# A minibinder on the surface of an FKBP-type isomerase

The surface this binder covers has a pocket lined with aromatic and aliphatic side chains, an adjoining loop, and charged residues around the edge. It belongs to an FKBP-type peptidyl-prolyl cis-trans isomerase from Tenacibaculum.

Target sequence: MRKILYLFIAVLSFSCSNNSLDPEEDIDYETINEADIQSYITENNLTPEKSETGLYYIIENEGTGNSPFYNSNVKVNYKGYFLSKEIFDERTEVDLNLSEVISGFREGVQYLKEGGNITLIIPSKLAYGDRGQFTIPPGAVIIFEVALLSIN

Starting binder, 90 residues: SELERFMERLIEEEPDPRARRIARRALRDLMREPRDEEERLRLFKRFSRDMRRYFRRRPDLREESEEFYRLLRKWQKEHIDYYLPWKDEE

Modelled complex:
Amino acid sequence: MRKILYLFIAVLSFSCSNNSLDPEEDIDYETINEADIQSYITENNLTPEKSETGLYYIIENEGTGNSPFYNSNVKVNYKGYFLSKEIFDERTEVDLNLSEVISGFREGVQYLKEGGNITLIIPSKLAYGDRGQFTIPPGAVIIFEVALLSIN
Amino acid sequence: SELERFMERLIEEEPDPRARRIARRALRDLMREPRDEEERLRLFKRFSRDMRRYFRRRPDLREESEEFYRLLRKWQKEHIDYYLPWKDEE
């Protein structure tokens, strides 16, 4: 009886050492993003506000008049960059619909009135997520400086 | 282009046949002449997705991944007319 048991144990020790072939699938970007944002805030002597969604923002100039809705057509200037300060995009007088943009950008612009300016520090969960998109890598924190020129 | 040369070096130096196949397929999409702007964007999306899969299999290639994304942004700016803080539903 015991000889048969030892044989089965020895056979089981031949199991493949199959590890996950994709260790990046389980990266906790939310925790990493929070740590990186706090370091960035400290290094740059910033005092941003943090919303319930986790968006960090600094209202540079609130503006006057109306604020846009979540689906408003707006005209903006923006500069987008990473925590490294590498600029990935910069545009002036761009027309866009807020329902078509990343949720952090949509939320942040709604804090402004026409003529306002805001800096958004956006965790990847509110931007392009764990997978990224196009030229934005997985888990990337992105920063937008946005001027709301008009609500169309 | 600089991105095409980068891709050729990456493929040549890749020891894993499966990862090499992914990168070769991606390079073919990058080099394909699009019929119109819609196809150009589709091929660029597919290229970008395949390279994310490549680097997911090669997490040891951190510096190469950083250089890839810089070159990808340069290539996009030179060949794609359109940038926004938009969100792709895919």
């Amino acid at each position: 009886m015991r000889k048969i048991l030892y044989l089965f144990i020895a056979v089981l020790s031949f199991s493949c050492s199959n590890n996950s072939l994709d260790p990046e699938e389980d990266i906790d970007y939310e925790t990493i993003n929070e740590a990186d944002i706090q370091s960035y805030i400290t290094e740059n002597n910033l005092t941003p506000e943090k919303s319930e969604t986790g968006l960090y923002y600094i209202i540079e100039n609130e503006g006057t008049g109306n604020s846009p809705f979540y689906n408003s057509n707006v005209k903006v200037n923006y500069k987008g960059y990473f925590l490294s300060k590498e600029i990935f995009d910069e545009r002036t007088e761009v027309d866009l619909n807020l329902s078509e943009v990343i949720s952090g950008f949509r939320e942040g612009v709604q804090y402004l009135k026409e003529g306002g300016n805001i800096t958004l520090i956006i965790p990847s969960k509110l931007a392009y997520g764990d997978r990224g998109q196009f030229t934005i890598p997985p888990g990337a924190v992105i920063i937008f400086e946005v001027a709301l020129l008009s609500i169309n | 282009s600089e991105l095409e040369r980068f891709m050729e070096r990456l493929i040549e130096e890749e020891p894993d046949p499966r990862a090499r196949r992914i990168a070769r397929r991606a390079l073919r999409d990058l080099m394909r002449e699009p019929r119109d702007e819609e196809e150009r964007l589709r091929l660029f999306k597919r290229f970008s997705r395949d390279m994310r899969r490549y680097f997911r299999r090669r997490p040891d290639l951190r510096e190469e991944s950083e250089e890839f994304y810089r070159l990808l942004r340069k290539w996009q700016k030179e060949h794609i007319d359109y940038y926004l803080p938009w969100k792709d539903e895919e």

All structures and binding effects here are a model's informed guesses, not measurements.

At the start, the binder's third and fourth helices lie against the target loop carrying Phe134 and Thr135, while its tail places Pro85 in the pocket. Each variant makes one binder mutation in the running best and is compared with it.

## The fourth helix and the tail

Q: What does Gln76His do in the fourth helix?

A: Predicted affinity decreases, so Gln76 stays. Both side chains pack against target Thr135, but binder Leu41 loses touch with target Phe134. The stiffer ring may fit less comfortably between the partners.

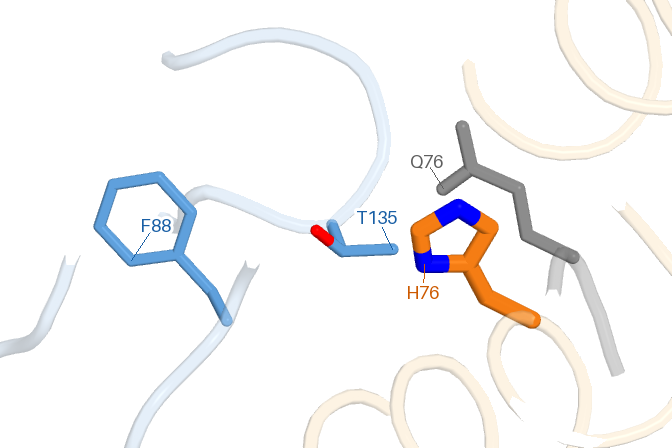
Gln76His beside target Phe88 and Thr135, with the old side chain gray, the new one orange and target residues blue. Throughout, dashed lines are the polar contacts of just the one model drawn; a bond that most other predictions lack is treated as absent in the text.

Q: What about Trp86Gly in the tail?

A: It is predicted to be tolerated, with no real change, and is not carried forward. Tryptophan hydrogen-bonds through its backbone to target Tyr128 and Gln133, and glycine retains the Tyr128 bond. The large ring seems to contribute little in this design.

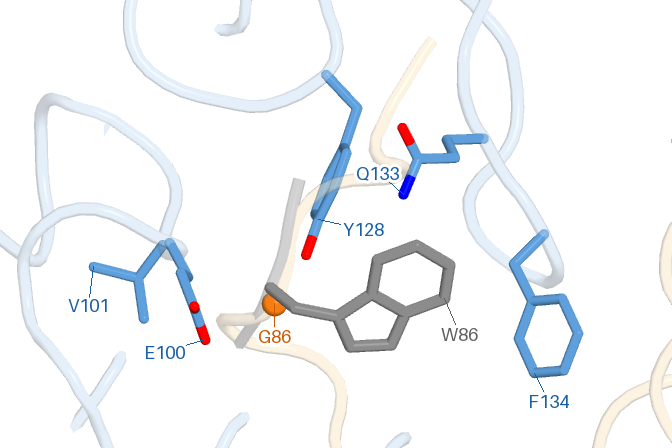
Trp86Gly with target Glu100, Val101, Tyr128, Gln133 and Phe134.

Q: How does Arg70Gln fare in the fourth helix?

A: Predicted affinity is about the same, and the running best stands. Either side chain only grazes target Glu86, so the positive charge probably matters little.

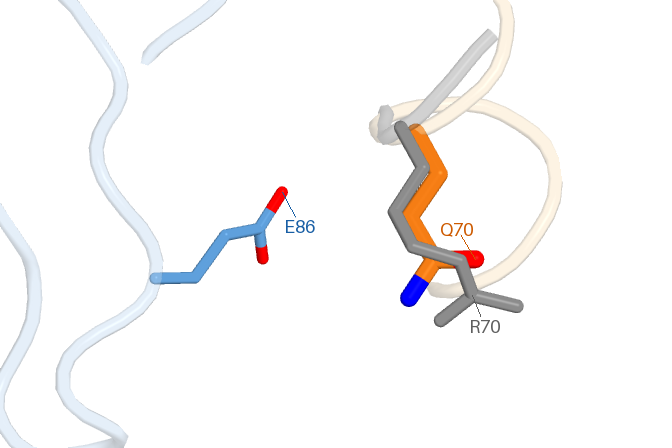
Arg70Gln near target Glu86.

Q: What happens with Pro85Gln in the pocket?

A: The variant is expected to be a weaker binder and is dropped. Proline packs against target Tyr78, Leu96, Val101, Phe105 and Phe144, and makes a backbone hydrogen bond with Ile102. Glutamine trades all this for a backbone bond to target Gln133, and the binder shifts. A flexible polar side chain presumably suits this greasy hollow poorly.

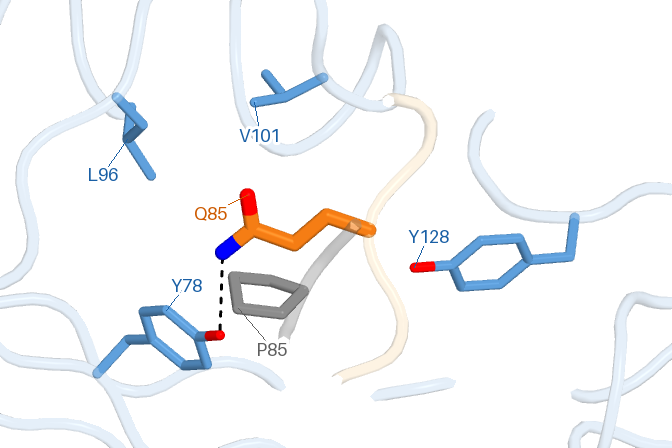
Pro85Gln with target Tyr78, Leu96, Val101 and Tyr128, the old binder laid onto the new pose.

## The third helix at the target loop

Q: What is the effect of Phe44Leu?

A: Predicted affinity increases greatly, and this becomes the running best. Phenylalanine packs against target Phe134 and Thr135, leucine against Phe134 alone. Binder Leu72 gains contact with Phe134 while Leu41, Lys45 and Ser48 lose it, and binder Arg52 meets target Arg131. The smaller side chain may let the helices settle differently, though the contacts do not explain so large a gain.

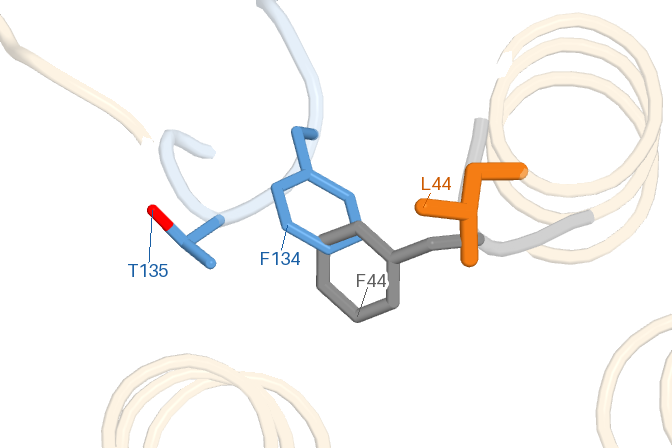
Phe44Leu with target Phe134 and Thr135.

## The tail and the pocket rim

Q: How does the tail respond to Tyr83Pro?

A: The mutation is predicted to be advantageous and joins Leu44 in the running best. Tyrosine by now packs against target Arg91 and Val94, whereas proline touches only Arg91. Binder Trp86 leaves target Glu100 for Val94 and Leu96. Proline restricts the backbone and may steer the tryptophan toward these hydrophobic partners.

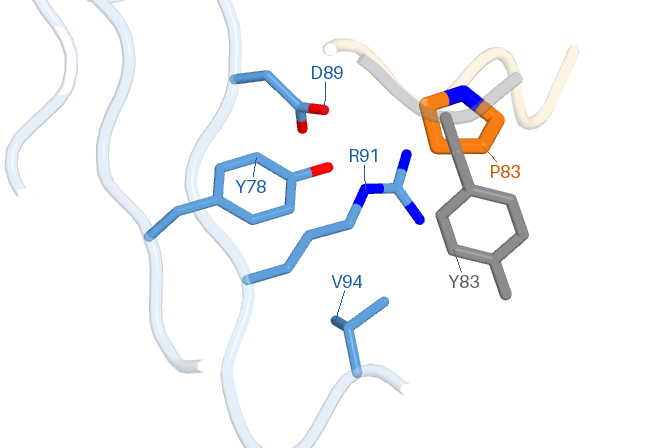
Tyr83Pro with target Tyr78, Asp89, Arg91 and Val94.

Q: What does Trp86Gly do in this background?

A: This time the variant is less likely to bind, by the model, so Trp86 remains. Backbone bonds to target Tyr128 and Gln133 survive, but the packing on Val94 and Leu96 goes. The ring lacked that packing when glycine was tolerated, suggesting that its value depends on where the tail puts it.

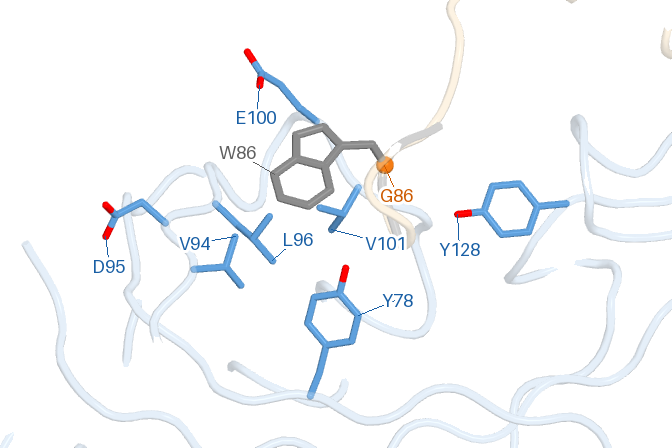
Trp86Gly with target Tyr78, Val94, Leu96, Glu100, Val101 and Tyr128.

Q: What follows from Asp81Gln, early in the tail?

A: Predicted affinity decreases sharply, and the mutation is discarded. Aspartate forms a salt bridge with target Arg91, which neutral glutamine merely brushes. Binder Pro83 also loses Arg91, and binder Leu84 loses its backbone bond to target Asp89. The charge pair likely anchors this stretch.

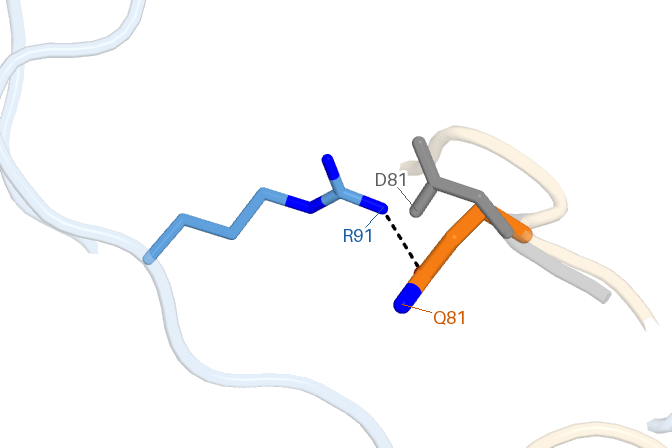
Asp81Gln beside target Arg91.

Q: And Lys87Tyr, further along?

A: It is predicted to be severely damaging, so Lys87 stays. Lysine makes a backbone hydrogen bond with target Glu100 and packs against Ile102. Tyrosine does neither, only skimming target Tyr128, Arg131 and Gln133. Its broad ring may not fit where a slender chain can lie.

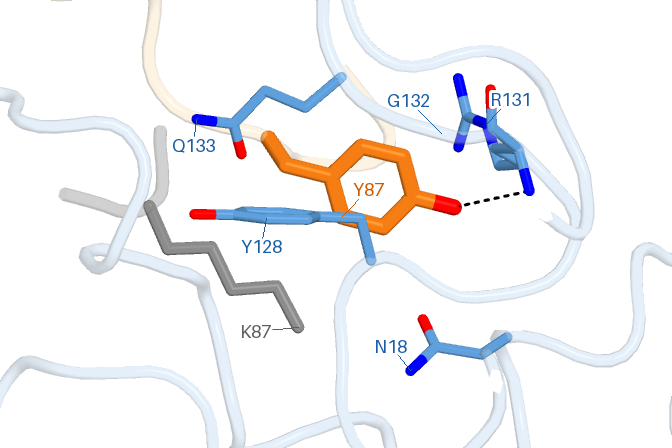
Lys87Tyr with target Asn18, Tyr128, Arg131 and Gln133, the old binder laid onto the new pose.

Q: How does Asp81Gly compare with the running best?

A: It is expected to be a much weaker binder and is set aside. The salt bridge to target Arg91 disappears, glycine makes no lasting contact, and the binder shifts. Binder Leu84 also loses target Tyr78 and Phe88. As with glutamine, the missing negative charge is the likely cause.

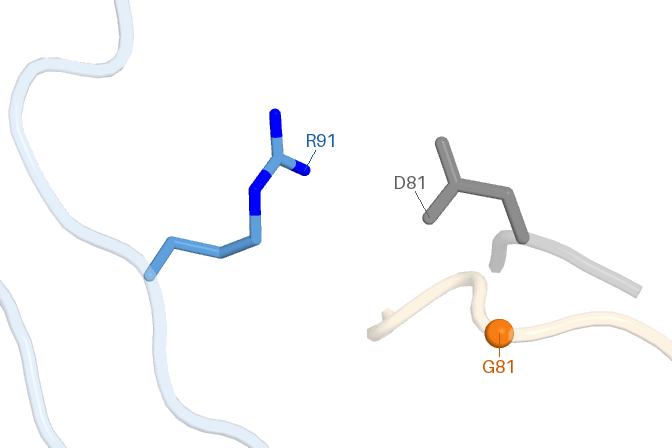
Asp81Gly beside target Arg91.

## The second helix

Q: What does Ile22Leu change?

A: Predicted affinity increases, and Leu22 enters the running best. Neither residue has a persistent target contact, so the interface offers no explanation. Leucine generally favors helices more than isoleucine does, which might steady the binder's fold.

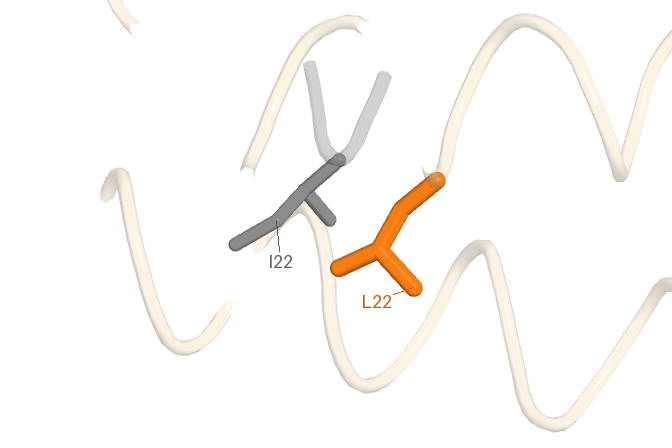
Ile22Leu, with no target residue near enough to draw.

## The pocket and its edge

Q: What comes of Pro85Thr?

A: The variant is far less likely to bind, by the model, and Pro85 is retained. Proline's packing throughout the pocket and its backbone bonds to target Ile102 and Tyr128 give way to glancing contact with Glu100 and Tyr128. Threonine is near proline in size but, like glutamine, is polar and lacks the ring. Shape and hydrophobicity probably both matter.

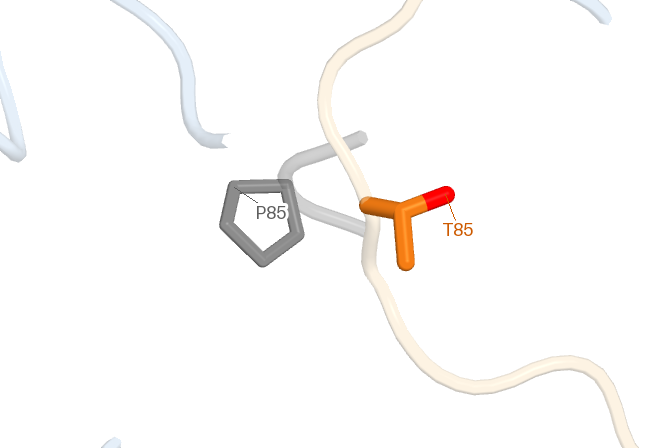
Pro85Thr, with the old binder laid onto the new pose and no target residue near enough to draw.

Q: What about the charge reversal Lys87Glu?

A: A steep decrease in predicted affinity leaves the running best unchanged. Lysine bonds to the backbone of target Glu100 and packs against Ile102 and Tyr128, while glutamate holds no stable contact. Repulsion from Glu100 could contribute, but neutral tyrosine also fares badly, so lysine's long, flexible shape may matter too.

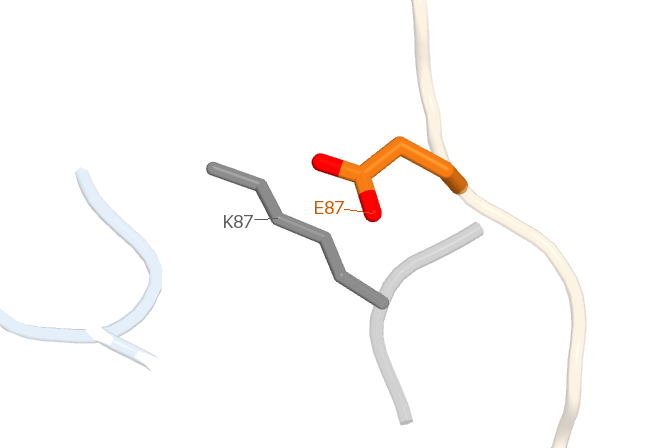
Lys87Glu, with the old binder laid onto the new pose and no target residue near enough to draw.

## The helix faces and the tail backbone

Q: How does Gln76Asn fare in the fourth helix?

A: It is predicted to be highly damaging and is not kept. The shorter amide still packs against target Phe134 and Thr135, but binder Trp75 and Ile80 lose Phe134. Histidine here also costs another residue its Phe134 contact, so glutamine may set the spacing against this loop.

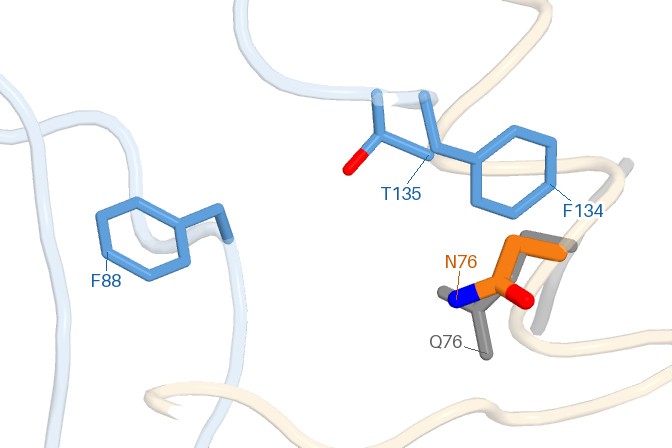
Gln76Asn with target Phe88, Phe134 and Thr135.

Q: What is the result of Arg52Lys in the third helix?

A: The variant is expected to be a far weaker binder, so Arg52 remains. Arginine forms a salt bridge with target Glu24 and packs against Pro138 and the like-charged Arg131. Lysine keeps Pro138 and bonds to the backbone of Arg131, but loses the salt bridge. Arginine's reach and broad, flat tip seem to matter beyond charge alone.

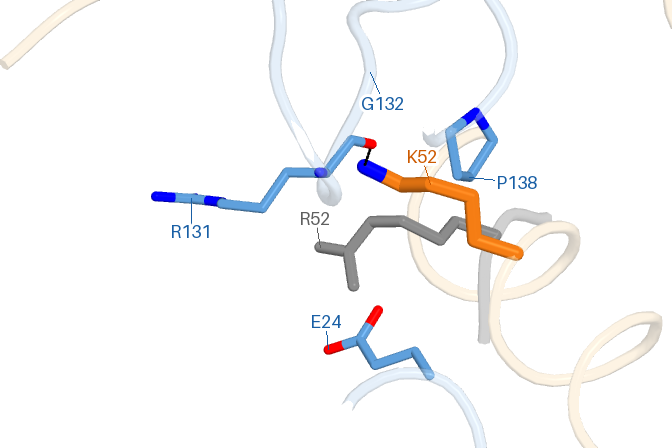
Arg52Lys with target Glu24, Arg131, Gly132 and Pro138.

Q: What does Leu84Met do in the tail?

A: Predicted affinity decreases substantially, and Leu84 stays. Methionine preserves leucine's backbone bonds to target Tyr78 and Asp89 and its packing on Phe88, Tyr128 and Ile136, even adding contacts. Yet the binder shifts, with its Tyr82 losing target Phe134 and its Trp86 losing target Val94. Branched leucine may position its neighbors better.

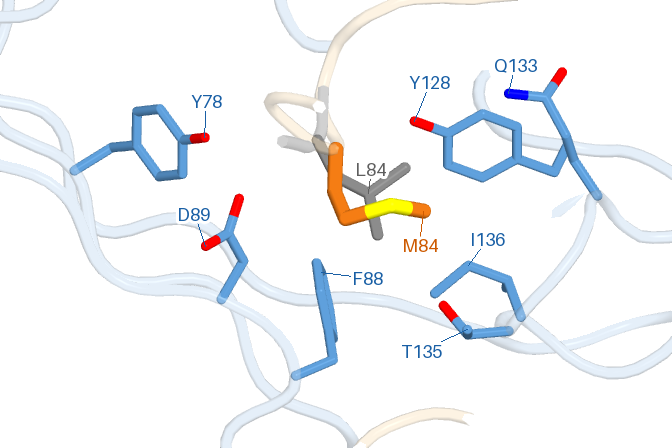
Leu84Met with target Tyr78, Phe88, Asp89, Tyr128 and Ile136.

## What this target wants

The best design combines Phe44Leu, Tyr83Pro and Ile22Leu. It is expected to be a much stronger binder than the start, and its interface is confidently predicted.

Final sequence: SELERFMERLIEEEPDPRARRLARRALRDLMREPRDEEERLRLLKRFSRDMRRYFRRRPDLREESEEFYRLLRKWQKEHIDYPLPWKDEE

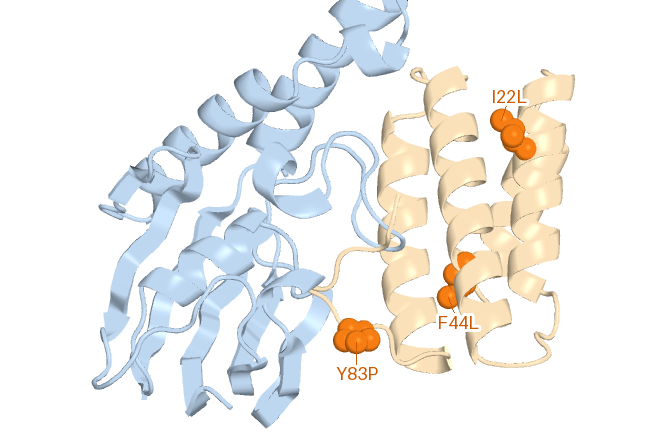
The final complex, with the target pale blue, the binder pale orange and side chains that differ from the start as orange spheres.

The predictions favor a binder tail with Pro85 in the hydrophobic pocket and branched Leu84 beside it. Around them, they favor negatively charged Asp81 at target Arg91, slender Lys87 along target Ile102, and rigid Pro83 with Trp86 resting on target Val94 and Leu96.

In the binder's helices, they favor Leu44 and Gln76 against the target's Phe134 loop, Arg52 reaching target Glu24, and Leu22 away from the interface. Binder position 70 accepts arginine or glutamine.

They argue against polar replacements for Pro85, removing the charge of Asp81, an aromatic or acidic residue at 87, and stripping Trp86 of its ring once it is packed. Even the conservative swaps Gln76Asn, Arg52Lys and Leu84Met carry large predicted costs.